# Design review: a nanobody against the J domain of mouse DnaJ homolog subfamily C member 11

Target sequence: DYYSLLNVRREASSEELKAAYRRLCMLYHPDKHRDPELKSQAERLFNLVHQAYEVLSDPQTRAIYDIYG

Starting nanobody: EVQLVESGGGLVQPGGSLRLSCTASGMDASNGRMGWYRQAPGNQRELAATITSRGLPLYADSVKGRFTISRDKNTVYLQMNSLKPEDTAVYYCHLRLRLSIDYVEEYWGQGTQVTVSS

Predicted complex (target, then binder):
């Protein structure tokens, strides 16, 4: 669930989604992790967060996701 | 300059198939979302199918199960099966490229006519 991944409610506004994306990208950025295992996990989460925002940041793809999800 | 070049439209009978393709030139579109919008006469342009930069397809309800979208880097394909007269429209290739958290660029093709009629 993309909303859970971004740690926001399903009813989140555009601004709430942007803020969550910004915060999580800073947290999971691969350059912030030196341990190879943690860096690999951060890279996976970074990519998932990016895809979640790619879908939820556009109202049309968000609407489709909310139905079929 | 950035251009989206579509091909594959045409005239087909109900129940038939068509395959659309679109290639982005003048930029690297691999990190963008690509897809197809369509516009029938007198209607607003509506999303038919789109595929994320990481390969997740999304479909409008009206085409789900009949259309299949796929991509290879700068090229997106739409396989349209079991076509109905209601699918008659101009189909526009669309690229949405997020350049930063605050900036999205969108590009559109010139459109290709799909006509489903007996």
């Amino acid at each position: 669930d993309y909303y859970s991944l971004l740690n926001v409610r399903r009813e989140a506004s555009s601004e709430e989604l942007k803020a969550a994306y910004r915060r999580l990208c800073m947290l999971y950025h691969p350059d912030k992790h030196r341990d190879p295992e943690l860096k690999s996990q951060a890279e996976r989460l970074f990519n998932l967060v990016h895809q979640a925002y790619e879908v939820l940041s556009d109202p049309q793809t968000r609407a489709i996701y909310d139905i079929y999800g | 300059e950035v251009q989206l070049v579509e091909s594959g439209g045409g005239l087909v009978q109900p129940g038939g198939s068509l395959r659309l393709s679109c290639t982005a030139s003048g930029m690297d579109a691999s990190n963008g979302r690509m897809g197809w919008y369509r516009q029938a006469p007198g209607n607003q342009r509506e999303l038919a199918a789109t595929i994320t930069s990481r390969g997740l397809p999304l479909y409008a309800d009206s085409v789900k199960g009949r259309f299949t979208i796929s991509r290879d880097k700068n090229t997106v394909y739409l396989q349209m099966n079991s076509l109905k007269p209601e699918d008659t429209a101009v189909y526009y290739c669309h690229l949405r490229l997020r350049l930063s958290i605050d900036y999205v660029e969108e590009y559109w093709g010139q459109g290709t006519q799909v006509t489903v009629s007996s």

The site is mostly helical. In the starting design, CDR2 lies along target Asn47 to Ile64, CDR1 pairs with the target's loop residue Asp58, and CDR3 reaches target Lys18, Tyr21, Arg22, Tyr53, Ser57 and Asp58. The framework meets target Gln60 and Tyr68. Numbering is sequential along each chain, not by an antibody scheme.

All structures and binding outcomes here are computed, not measured. Each step makes swaps in the parent, meaning the best nanobody so far.

## 1. Positions 96 and 102

Bottom line on glutamine in place of Arg96 with phenylalanine in place of Asp102: far poorer predicted binding. In the parent, Arg96 rests against target Asp58 and Asp102 forms a salt bridge with target Lys18. The variant cannot be placed reliably, perhaps because both charge pairings are gone.

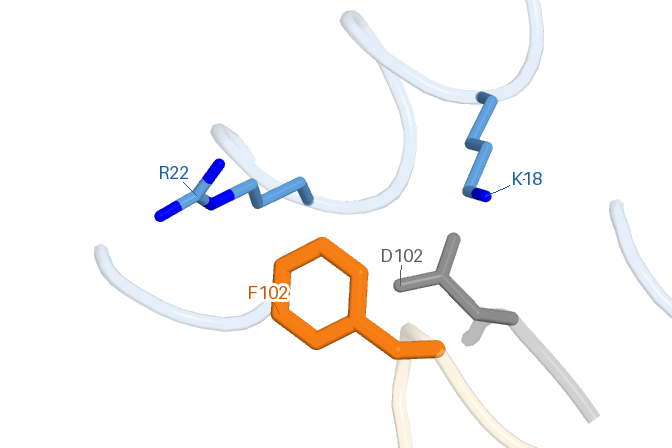
Phenylalanine (orange) in place of Asp102 (gray), with target Lys18 and Arg22 (blue). Only one of the repeated predictions is pictured each time, with dashes for its possible hydrogen bonds; the text goes by what most predictions agree on, which may be fewer bonds.

## 2. Positions 33 and 101

This variant has glutamine in place of Arg33 and proline in place of Ile101. Predicted verdict: an impaired binder. Gln33 touches target Glu54 but gives up the Asp58 salt bridge and Thr61 contact. Pro101 keeps target Tyr21 and Arg22 but loses Lys18. Either loss could contribute.

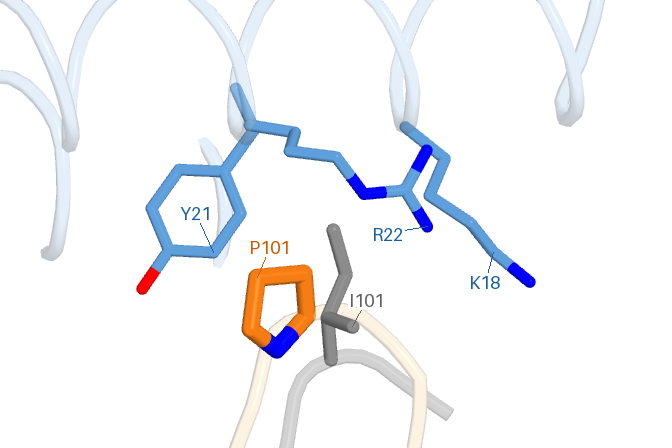
Proline in place of Ile101, with target Lys18, Tyr21 and Arg22.

## 3. Positions 33 and 52

Set against the parent, alanine in place of Arg33 with histidine in place of Thr52 gives far inferior predicted binding. No dependable pose emerges. Alanine cannot form the salt bridge to target Asp58, and histidine may be too bulky where threonine hydrogen-bonds to target Gln51.

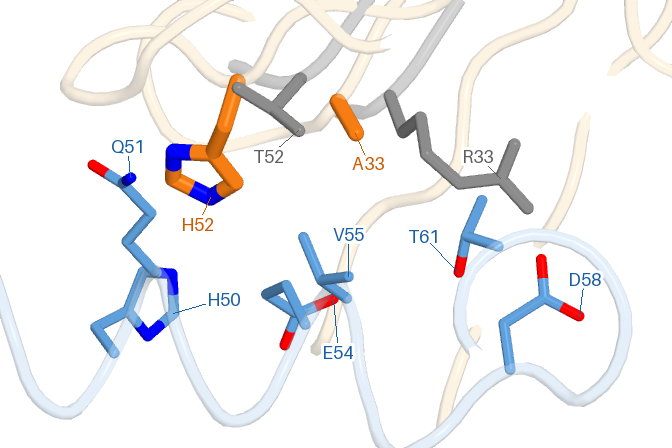
Histidine in place of Thr52 and alanine in place of Arg33, with target Gln51, Glu54, Asp58 and Thr61.

## 4. Position 96

Serine in place of Arg96 is one to drop: it is predicted to bind worse. The short side chain no longer reaches target Asp58, and binder Tyr37 loses its hydrogen bond to target Gln60. Arginine's length and charge probably suit this acidic spot.

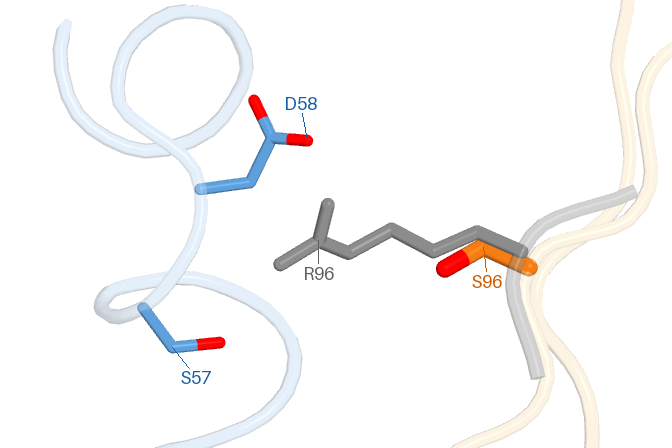
Serine in place of Arg96, with target Ser57 and Asp58.

## 5. Position 101

Bottom line on proline in place of Ile101: predicted binding is essentially unaffected, and the parent stays. Proline trades contact with target Lys18 for a backbone hydrogen bond with target Tyr53. This points to Gln33 as the likely liability in step 2.

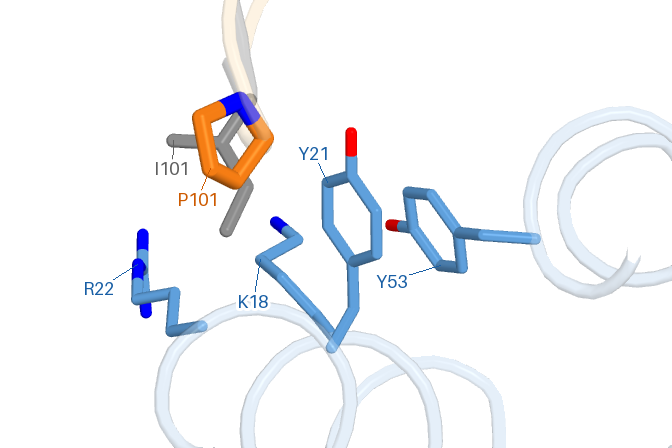
Proline in place of Ile101, with target Lys18, Tyr21, Arg22 and Tyr53.

## 6. Positions 52 and 96

This variant has lysine in place of Thr52 and serine in place of Arg96. Predicted verdict: a severely impaired binder, with no trustworthy pose. Ser96 alone costs less, so lysine appears to add harm, possibly by crowding target Gln51 and Glu54.

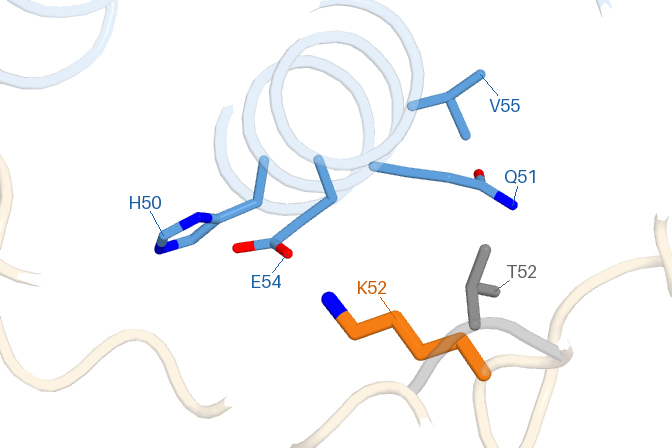
Lysine in place of Thr52, with target His50, Gln51, Glu54 and Val55.

## 7. Position 98

Set against the parent, isoleucine in place of Arg98 gives superior predicted binding and is carried forward. Isoleucine keeps the contact with target Tyr53 and adds Glu54, while binder Arg96 takes over hydrogen bonding to target Ser57. A compact hydrophobic group may fit better beside the aromatic ring.

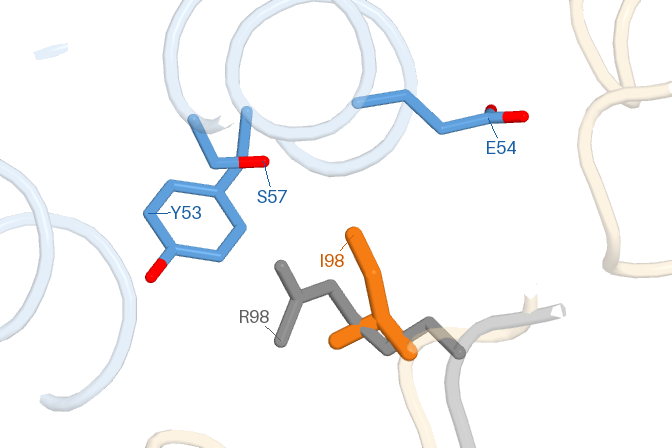
Isoleucine in place of Arg98, with target Tyr53, Glu54 and Ser57.

## 8. Positions 54 and 96

Phenylalanine in place of Arg54 with proline in place of Arg96 is a pair to drop: modelled binding is far worse. The arginines' hydrogen bonds to target Asn47 and Ser57 vanish, along with Arg96's contact with target Asp58. Neither new side chain can donate a hydrogen bond, which may explain the fall.

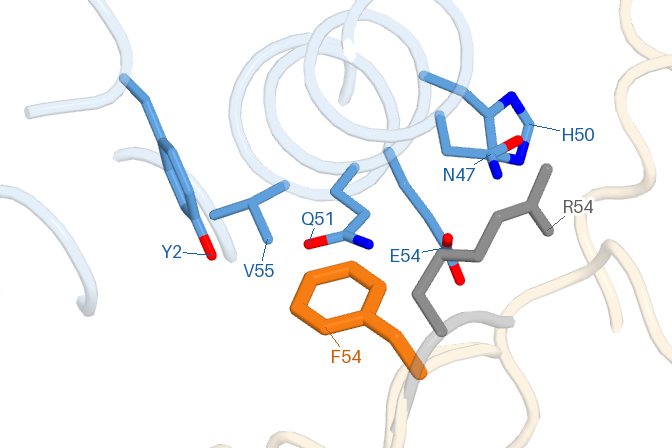
Phenylalanine in place of Arg54, with target Asn47, His50 and Gln51.

## 9. Positions 53 and 58

Bottom line on arginine in place of Ser53 with glutamate in place of Leu58: much poorer predicted binding, and no reliable pose. The parent's Ser53 hydrogen-bonds to target His50 and Glu54, and its Leu58 covers target Val55, Thr61 and Ile64. Bulk at the first spot and charge at the largely nonpolar second are both plausible causes.

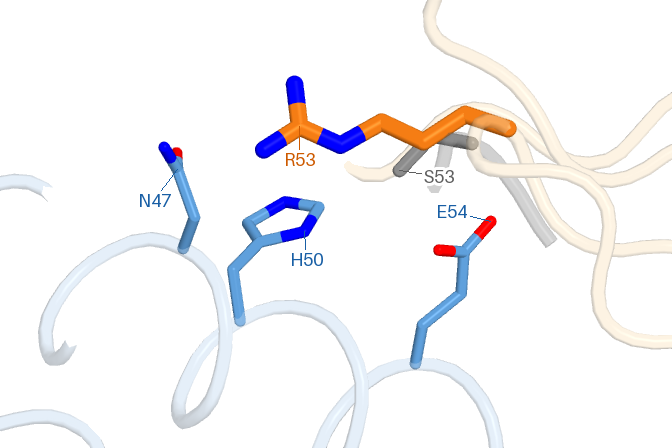
Arginine in place of Ser53, with target Asn47, His50 and Glu54.

## 10. Positions 52 and 58

This variant has isoleucine in place of Thr52 and phenylalanine in place of Leu58. Predicted verdict: a greatly impaired binder. Ile52 loses the hydrogen bond to target Gln51, and Phe58 trades target Thr61 for Tyr65. Binder Arg54 also loses its bond to target Asn47, suggesting that the added bulk shifts CDR2.

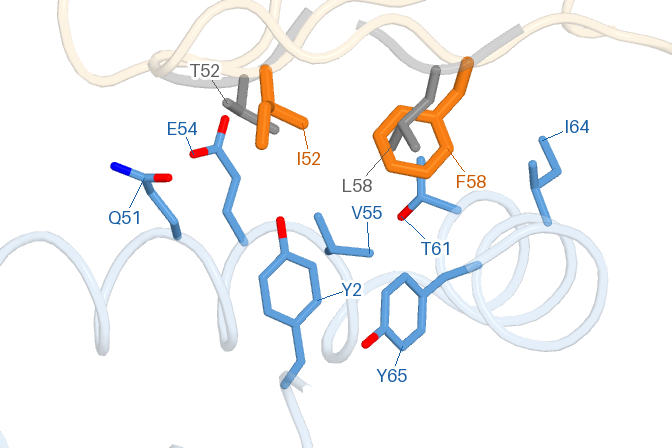
Phenylalanine in place of Leu58 and isoleucine in place of Thr52, with target Gln51, Val55, Thr61, Ile64 and Tyr65.

## 11. Positions 31 and 101

Compared with the parent, aspartate in place of Asn31 with proline in place of Ile101 gives superior modelled binding, and both are kept. Asp31 only grazes target His50 and Glu54. Pro101 exchanges target Lys18 for Tyr21, and binder Asp102 gains a salt bridge to target Arg22. That bridge also appears in steps 8 and 10, so it is no guarantee, and neither swap can take sole credit.

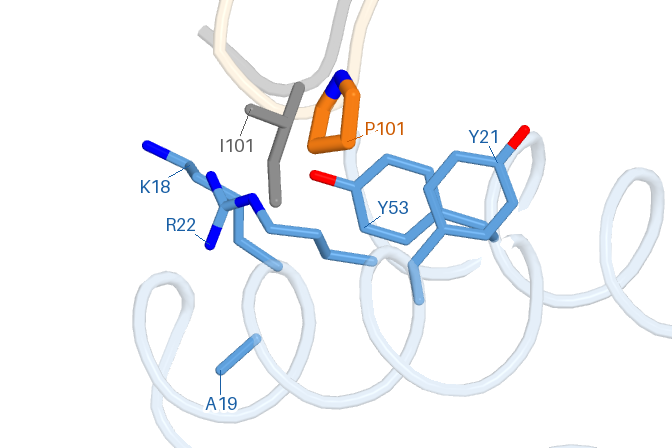
Proline in place of Ile101, with target Lys18, Tyr21, Arg22 and Tyr53.

## 12. Positions 96 and 101

Histidine in place of Arg96 with glutamine in place of Pro101 is dropped: it is expected to bind far worse. His96 still bonds to target Ser57 but misses Asp58, while Gln101 leaves target Tyr21 and Arg22. CDR3 seems to loosen at both points.

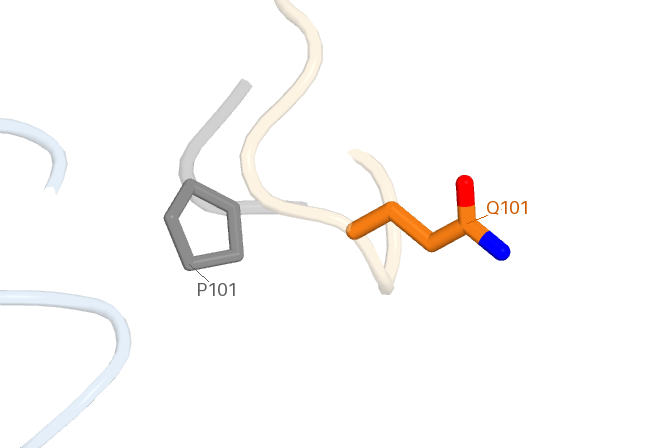
Glutamine in place of Pro101, with the parent laid onto the new pose and no target residue near enough to draw.

## 13. Positions 33 and 56

Bottom line on lysine in place of Arg33 with alanine in place of Leu56: improved predicted binding, and a new parent. Lysine preserves the salt bridge to target Asp58, while alanine merely brushes target Tyr2, where leucine rests in the old parent. Binder Tyr37, Leu47 and Thr50 gain contact with target Gln60, Ile64 and Thr61 respectively, and binder Lys64 leaves target Tyr68, suggesting a slight reseating.

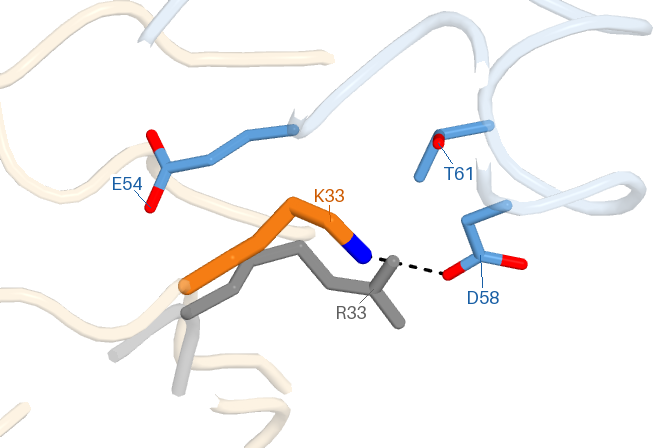
Lysine in place of Arg33, with target Glu54, Asp58 and Thr61.

## 14. Position 32

This variant has alanine in place of Gly32. Predicted verdict: an equivalent binder, not adopted. Both residues only skim target Glu54, and binder Lys33 loses its backbone hydrogen bond to that glutamate at no evident cost.

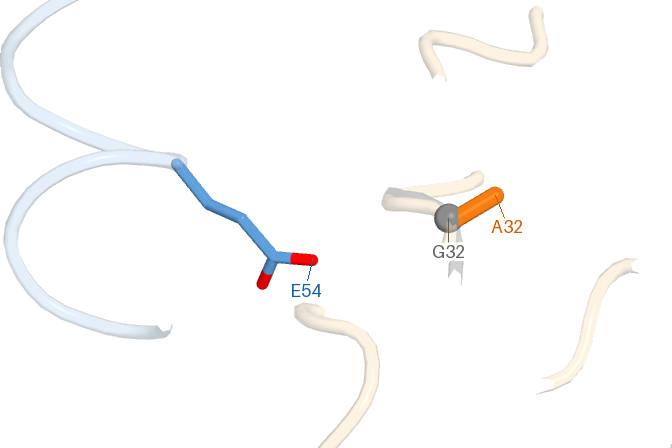
Alanine in place of Gly32, with target Glu54.

## 15. Position 33

Set against the parent, arginine in place of Lys33 gives practically indistinguishable predicted binding, so lysine stays. The salt bridge to target Asp58 persists, though the contacts gained by binder Tyr37, Leu47 and Thr50 disappear. The gain in step 13 therefore probably owes more to Ala56, for reasons its sparse contacts do not explain.

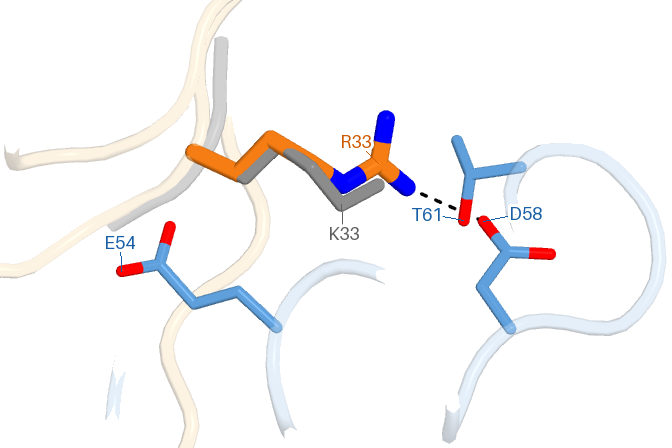
Arginine in place of Lys33, with target Glu54, Asp58 and Thr61.

## 16. Position 104

Isoleucine in place of Val104 brings no real predicted gain or loss and is left out. Valine has no lasting target contact and isoleucine only just reaches target Ser57, so the position looks peripheral.

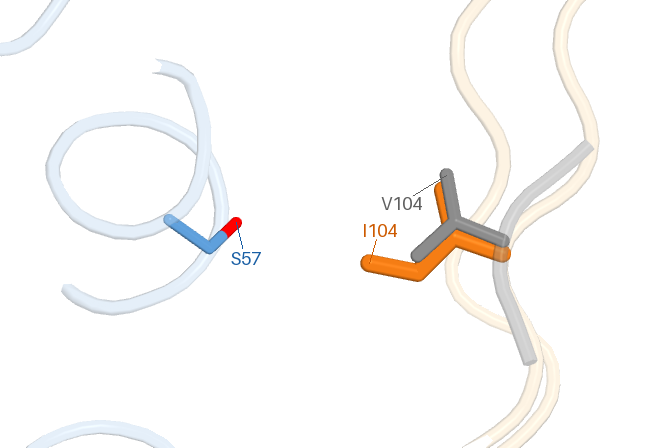
Isoleucine in place of Val104, with target Ser57.

## 17. Position 100

Bottom line on aspartate in place of Ser100: computed binding is about unchanged, and the parent stands. Neither residue engages the target steadily. Binder Pro101 picks up contact with target Lys18 without apparent benefit.

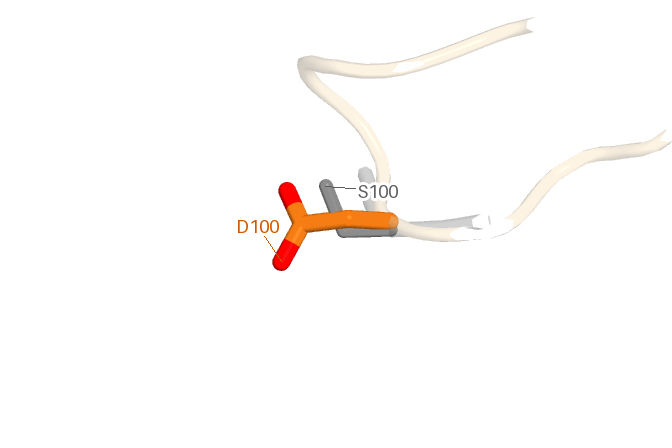
Aspartate in place of Ser100, with no target residue near enough to draw.

## 18. Positions 33 and 105

This variant has arginine in place of Lys33 and proline in place of Glu105. Predicted verdict: an equivalent binder, not adopted. Arginine again supplies the salt bridge to target Asp58, and position 105 makes no stable target contact with either side chain.

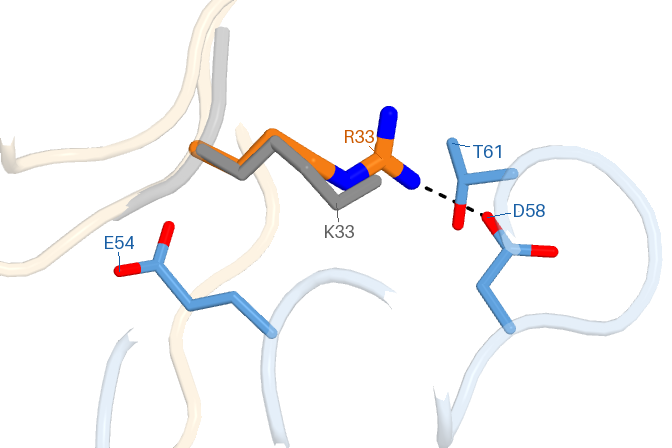
Arginine in place of Lys33, with target Glu54, Asp58 and Thr61.

## The resulting design and what the target wants

The best design comes from step 13 and is predicted to bind far better than the start. It carries Asp31, Lys33, Ala56, Ile98 and Pro101.

Final nanobody: EVQLVESGGGLVQPGGSLRLSCTASGMDASDGKMGWYRQAPGNQRELAATITSRGAPLYADSVKGRFTISRDKNTVYLQMNSLKPEDTAVYYCHLRLILSPDYVEEYWGQGTQVTVSS

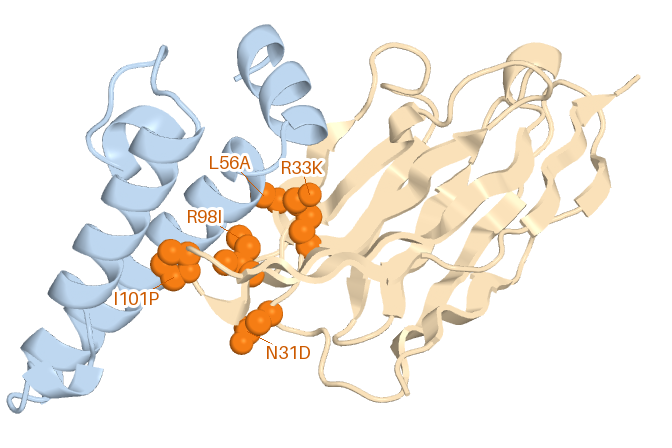
The whole final complex, with the target pale blue, the binder pale orange and side chains that differ from the start as orange spheres.

The predictions favor positive charge around target Asp58: lysine or arginine at binder position 33, and arginine at 96, which also bonds to target Ser57. Further along CDR3, they favor compact nonpolar residues, with Ile98 against target Tyr21, Tyr53 and Glu54, and Pro101 against target Tyr21 and Arg22. Binder Asp102 complements target Lys18 and Arg22.

In CDR2, the favored design keeps small polar Thr52 and Ser53 for target Gln51 and Glu54, Arg54 for target Asn47, and Leu58 for the target's Val55, Thr61 and Ile64 patch. Alanine appears preferable to leucine at binder position 56. These positions change only in paired swaps, so their individual roles are inferred.

The predictions argue against removing the positive charge at binder position 33, replacing Arg96, enlarging Thr52 or Ser53, or putting a charged or aromatic residue in place of Leu58. The swaps tried at binder positions 32, 100, 104 and 105 make little predicted difference.